The starting design is a helical minibinder of 94 residues, and its target is the chemotaxis protein CheW from Alphaproteobacteria.

Target sequence: MTRDILSDSAIDVLTLGIGGEIFAIEAADVREILDLVPITAVPGARSFVGGVVNVRGRIVPLADLRVQFGMAVTAPTPDTRIIVLELDLEGEPTPVGILADRVFEVTQIVPASLEAAPRIGIRWRPEFIRGIGMRGDDLLILPNLSQILH

Starting design: SLEKRKKALEKVKKETQKELDKFAKEEGKEEFKKFAEEIFELYRKFLYNAPASEFEDIYKTFVKAVKIIAKTEKELEFFKKHLFKTYEAMVAVQ

The predicted pose of the binder on its target:
Amino acid sequence: MTRDILSDSAIDVLTLGIGGEIFAIEAADVREILDLVPITAVPGARSFVGGVVNVRGRIVPLADLRVQFGMAVTAPTPDTRIIVLELDLEGEPTPVGILADRVFEVTQIVPASLEAAPRIGIRWRPEFIRGIGMRGDDLLILPNLSQILH
Amino acid sequence: SLEKRKKALEKVKKETQKELDKFAKEEGKEEFKKFAEEIFELYRKFLYNAPASEFEDIYKTFVKAVKIIAKTEKELEFFKKHLFKTYEAMVAVQ
């Protein structure tokens, strides 16, 4: 019963370009979208941490999903954005920024329409993926951010 | 006063740096030492410039950030200890 209700409900997602792929993040988790700002380097941090930024007096660590997905890490462009999320990590609302090469749009998906990441032929770790969707001819990757940042 | 804040931060900075130097030497973690120095310097700047009513939020936010940033449990525990000590020092001079 509870699973069926969650599977039938449409959710709003923000679509992002990252590493030549299109990712979809729940819009409810997005707090703001920023142009690239000065990043404080944190050498010796976990590999996917691109640094930290100050967002209106709050420290926000930046996660570079390209690292966790084994993608090329390229220099930022004028289209690069920081997507500030608030994620529930171990029961704590936690601000995290992710780097996007581009921001596209908000759209709706139905979770029941998502396919599981296949265990055979997948180039990415299945635990990092909540589901694979289609919008027209475009593949949408819904990442499992808590697993990616664990 | 701002003078009391500055004095408290300088004292705790020295104490934290001593423990960081020891930790880095014993664990062989020069990269951690540089990284921790950057984080603590940023943290002290946030605390120095903020009204006292924001100190707890700043402390809690930095704790959440280092949970994501730190590679090991020992590094995380080092951060938690010294973020708290610095927070206490600031509260004490209010």

Every structure here is predicted, and every verdict on binding is computed from those structures rather than measured.

The binder rests on CheW through its second and third helices. Along helix 2, E31 and F35 meet the target loop around G44, L42 touches target I59, and F46 lies against target N54, G57 and R58. Helix 3 covers target I59 and P61 with F62, A65, I68 and I69, and forms hydrogen bonds with target R46 and P93.

## D57W

What happens when binder D57, in helix 3, becomes tryptophan? Computed binding goes down sharply. The aspartate has no consistent contact with the target in the starting design, so lost contacts do not explain why this variant cannot be placed reliably.

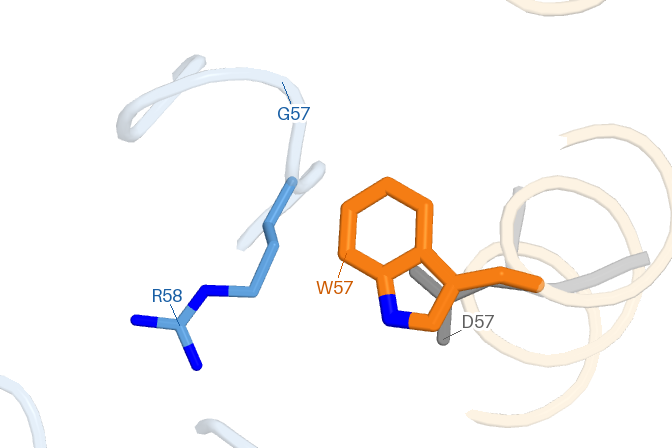
D57W is shown with target G57 and R58, with the old side chain gray, the new one orange and target residues blue. Only one of the repeated predictions is pictured each time, with dashes for its possible hydrogen bonds; the description keeps to bonds found in a majority of the models.

## A65I

How does isoleucine fare in place of binder A65, also in helix 3? It comes out far behind the starting design in the prediction. Alanine sits against target I59 and P61, whereas the variant has no dependable binding position. The branched side chain is probably too large for the space.

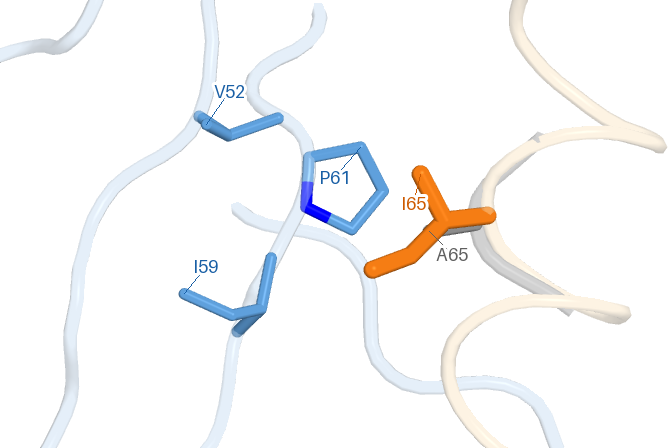
A65I is shown with target V52, I59 and P61.

## F46N

What if binder F46, in helix 2, becomes asparagine? The variant is predicted to bind far better and becomes the running best. The ring lay across target N54, G57 and R58, while asparagine touches G57 and hydrogen bonds to its backbone. Elsewhere, binder E54 and D57 gain salt bridges to target R58, and binder I39 reaches target V52. A small amide seems to suit the exposed backbone and may leave the arginine room to pair with the acids.

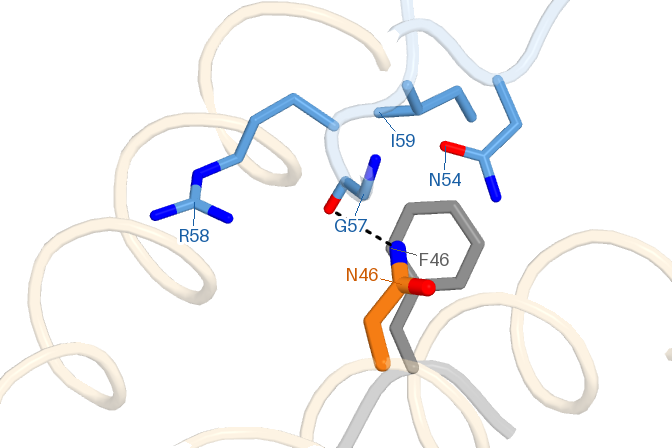
F46N is shown with target N54, G57, R58 and I59.

## I39L

With N46 in place, what does the helix 2 mutation I39L do? It gives a poorer predicted binder. The side chain trades target V52 for I59, and binder F35 loses target G44 and A45. Moving the branch point may shift how the helix meets that loop.

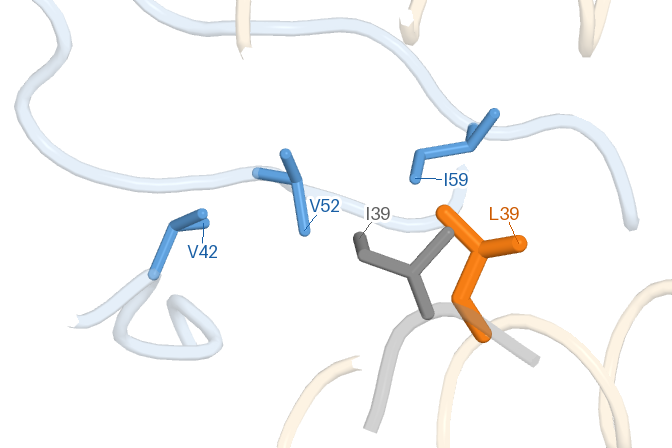
I39L is shown with target V42, V52 and I59.

## I39W

And tryptophan in place of binder I39? Computed binding goes down. The ring keeps target V52 and adds I59, while binder F35 exchanges target A45 for P43 and binder I69 gains target V49. However, binder N46 loses its hold on target G57, hydrogen bond included, which the added packing apparently does not repay.

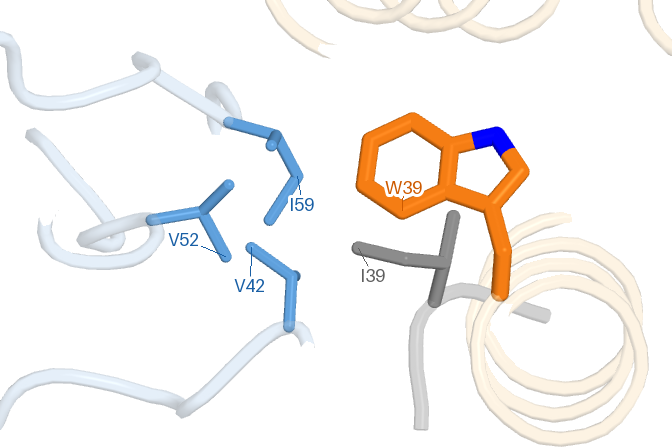
I39W is shown with target V42, V52 and I59.

## A65L

How does leucine do at binder A65? This variant is expected to be a much weaker binder than the running best. Alanine here touches target P61, and leucine adds I59. Binder F35 and I69 gain contacts too, but binder I39 leaves target V52 and binder N46 leaves target G57. As with isoleucine, the likely trouble is bulk where the helix needs to sit close.

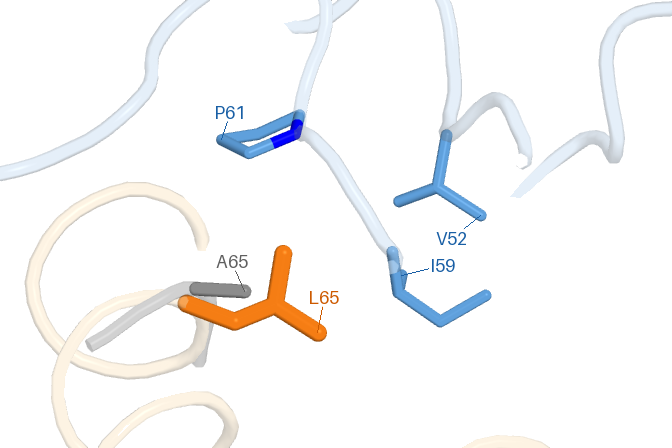
A65L is shown with target V52, I59 and P61.

## I39Y

What follows from tyrosine at binder I39? The variant falls far behind in the prediction. Tyrosine meets target I59 instead of V52, and binder L42 also picks up I59. Binder F35 loses target G44 and A45, and binder N46 loses its hydrogen bond to target G57. Each replacement for I39 disturbs other contacts, suggesting that its shape helps seat helix 2.

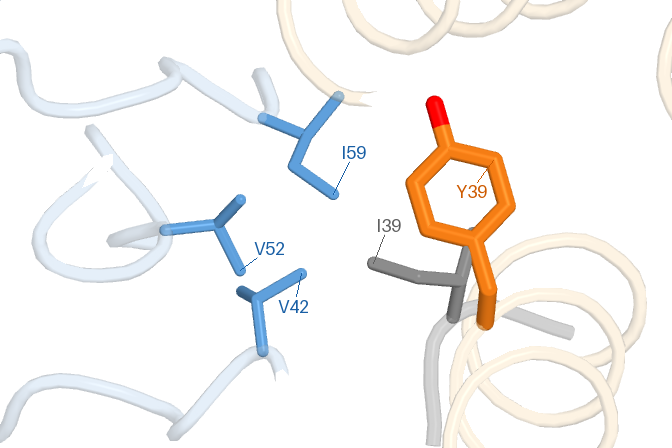
I39Y is shown with target V42, V52 and I59.

## F35L

What if binder F35, in helix 2, becomes leucine? Computed binding goes up, and F35L joins F46N in the running best. Leucine touches the same target residues as the ring did, V42, G44 and A45, while binder I39 and I69 lose target V52. The contacts do not explain the gain, though a smaller hydrophobic group may fit the loop more comfortably.

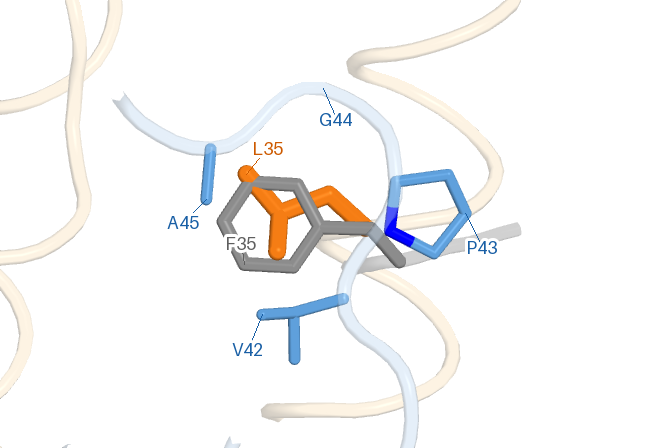
F35L is shown with target V42, P43, G44 and A45.

## L42S

How does serine compare with binder L42, in helix 2? It is predicted to bind worse. Leucine only grazes target T40 and V52, and serine makes no lasting contact. Even marginal hydrophobic cover may help, or serine may support the helix less well.

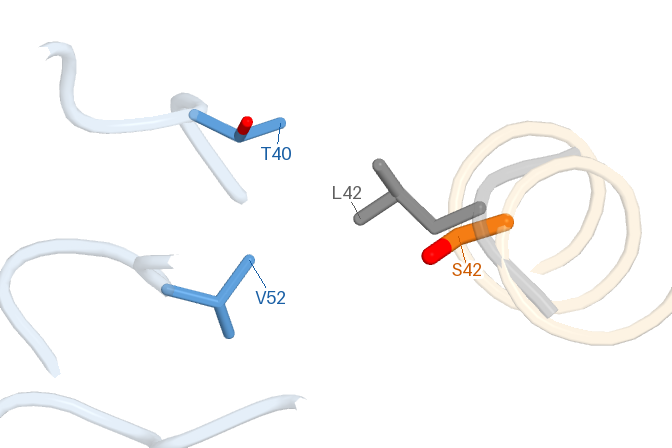
L42S is shown with target T40 and V52.

## T61F

What does phenylalanine do at binder T61, in helix 3? The result is a much poorer predicted binder. Threonine lies against target R58, and the ring keeps that contact while adding target P95. No lost contact accounts for the drop, but the ring may crowd the arginine.

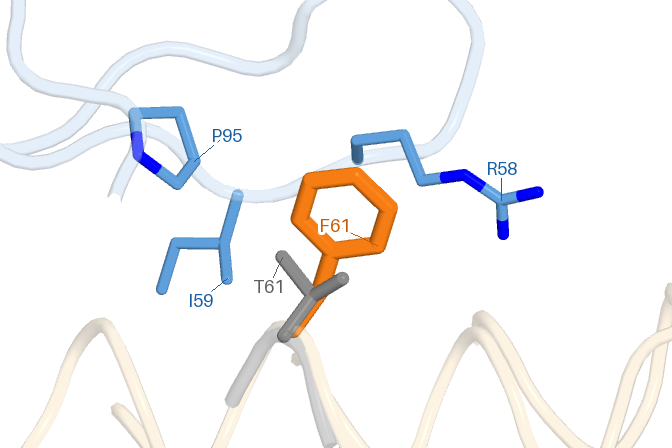
T61F is shown with target R58, I59 and P95.

## A70Q

What happens when binder A70, in the loop after helix 3, becomes glutamine? The variant comes out behind in the prediction. Alanine brushes target R46, whereas glutamine hydrogen bonds to the backbone of target G44. That bond may not cover the cost of immobilizing a long polar side chain.

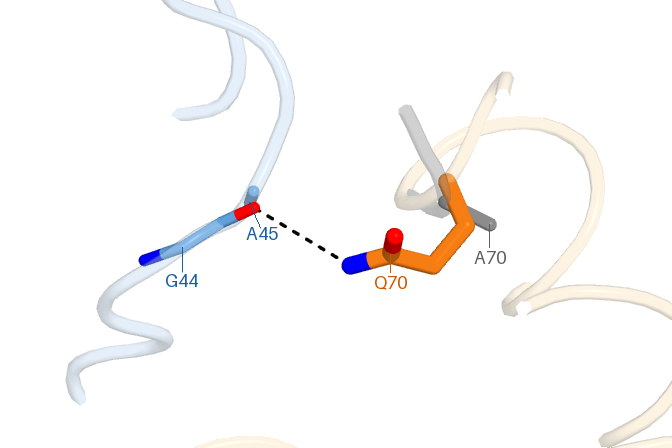
A70Q is shown with target G44 and A45.

## D57N

How does neutral asparagine fare at binder D57? Computed binding goes down. The aspartate forms a salt bridge with target R58, while asparagine finds no stable partner. Binder E54, I58 and T61 lose the arginine as well, so the charge appears to hold this whole cluster together.

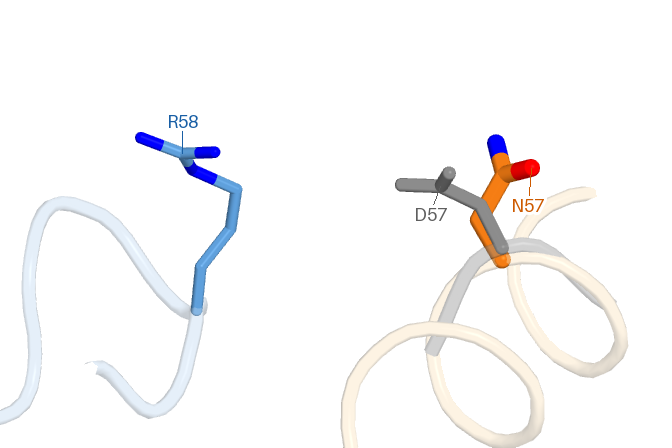
D57N is shown with target R58.

## K64I

What if binder K64, in helix 3, becomes isoleucine? A weaker binder is expected. Lysine touches target T94 and hydrogen bonds to the backbone of target P93. Isoleucine keeps T94 and adds target E92, and binder I68 moves from target L89 to T94 and V96. The nonpolar side chain cannot make the hydrogen bond, which plausibly explains the loss.

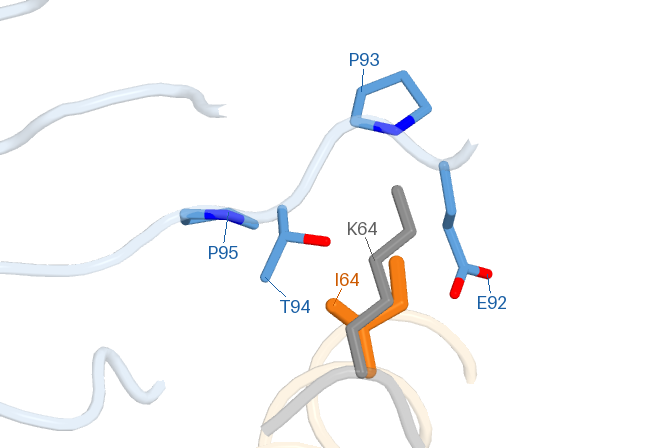
K64I is shown with target E92, P93, T94 and P95.

## I58V

What comes of shortening binder I58, in helix 3, to valine? Predicted binding stays about the same, and the running best keeps isoleucine. Both side chains rest against target R58, so the extra carbon seems to matter little.

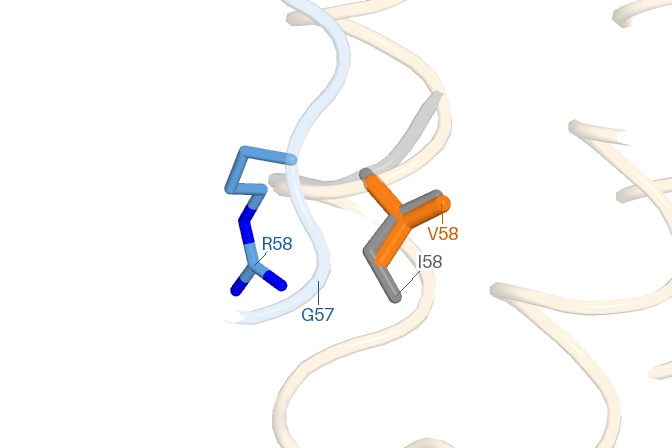
I58V is shown with target G57 and R58.

## I69T

How does threonine do at binder I69, at the end of helix 3? Computed binding drops steeply. Isoleucine nestles against target A45 and P61 while its backbone bonds to that of target R46. With threonine, no trustworthy arrangement of the complex emerges. A smaller, polar group probably fills this hydrophobic spot poorly.

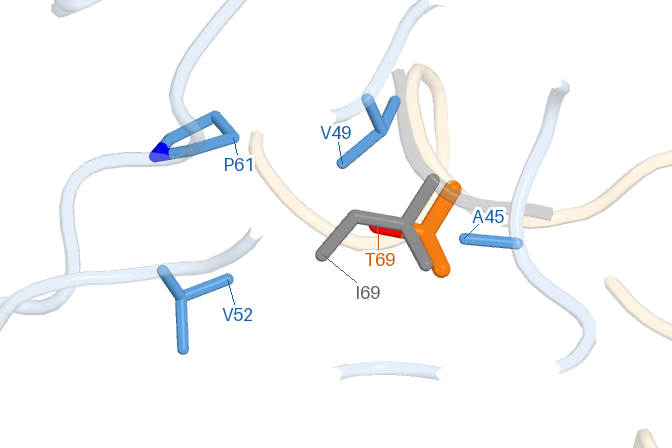
I69T, laid onto the earlier design's pose, is shown with target A45, V49, V52 and P61.

## E38I

What does isoleucine do at binder E38, in helix 2? The variant comes out ahead in the prediction, and the running best takes on E38I. Glutamate touches target T40, whereas isoleucine rests on target P43, and binder K64 gains packing against target P93. The nonpolar ring of P43 is likely a good partner for a hydrophobic side chain.

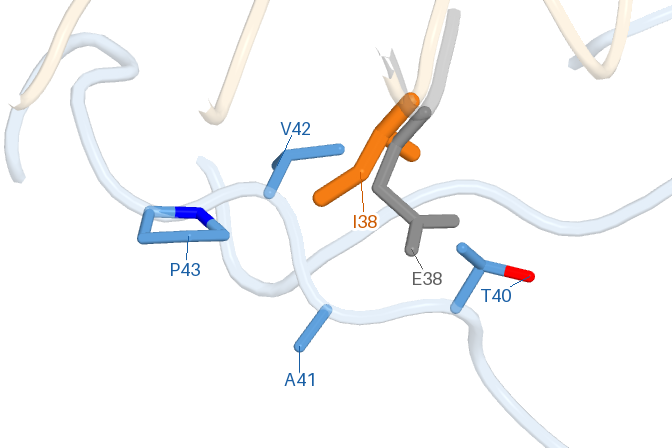
E38I is shown with target T40, A41, V42 and P43.

## I69Q

What about glutamine at binder I69? It is predicted to bind far worse. Where isoleucine sits against target A45 and P61, the variant's placement is too uncertain to assign contacts. Both a short and a longer polar residue fare badly, pointing to a need for hydrophobic character.

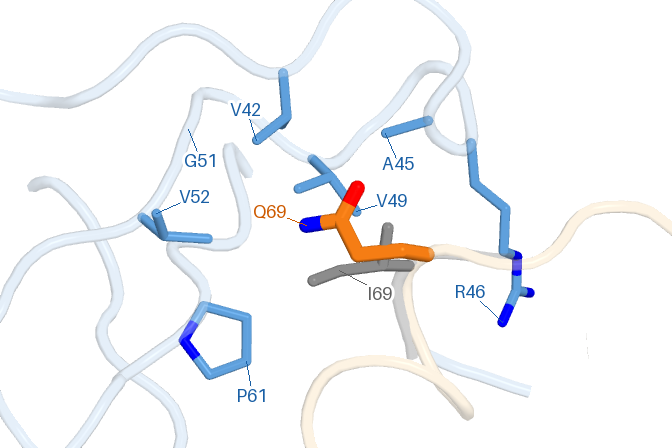
I69Q, laid onto the earlier design's pose, is shown with target V42, A45, R46, V49, G51, V52 and P61.

## L35I

How does isoleucine compare with its isomer at binder L35? It makes a far poorer predicted binder. It keeps target V42 and A45 but loses G44. Binder A65 also loses target I59, although binder N46 gains packing on target G57. Unlike leucine and phenylalanine, isoleucine branches next to the backbone, which may fit this loop badly.

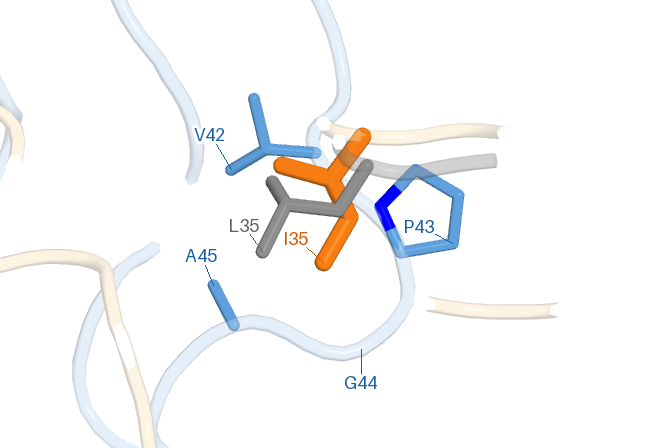
L35I is shown with target V42, P43, G44 and A45.

## The overall best

The best design carries F35L, E38I and F46N. It is predicted to bind far better than the start, and its interface is modelled with confidence.

Final design: SLEKRKKALEKVKKETQKELDKFAKEEGKEEFKKLAEIIFELYRKNLYNAPASEFEDIYKTFVKAVKIIAKTEKELEFFKKHLFKTYEAMVAVQ

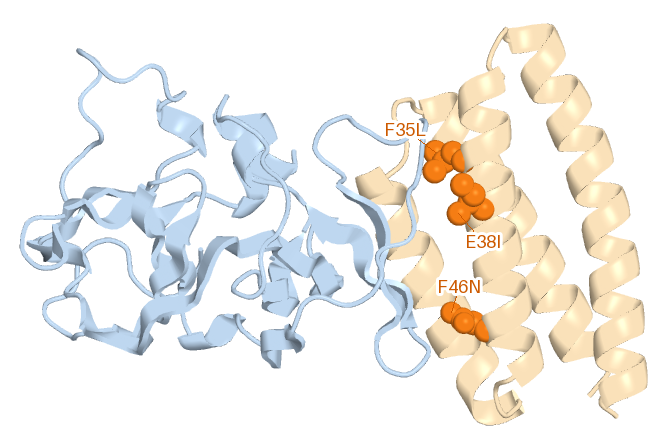
The whole final complex is shown with the target pale blue, the binder pale orange and the side chains that differ from the start as orange spheres.

## What CheW wants from a binder

The predictions favor closely fitted hydrophobic side chains along the target's V42 to A45 loop and over its I59 and P61. On the binder, that means leucine at 35, isoleucine at 38 and 69, and a small alanine at 65. Binder I39 and L42 are also worth keeping, despite little direct contact in the final model.

They also favor specific polar partners: binder N46 for target N54 and the G57 backbone, and binder K64 for the target P93 backbone. Target R58 pairs with the binder acids E54 and D57, flanked by binder T61 and either isoleucine or valine at 58.

The predictions argue against extra bulk at binder positions 39, 61 and 65, polar residues at 42 and 69, isoleucine at 35, glutamine at 70, and removing the charge at 57. An added contact is no assurance of better computed binding, especially when it displaces an existing hydrogen bond.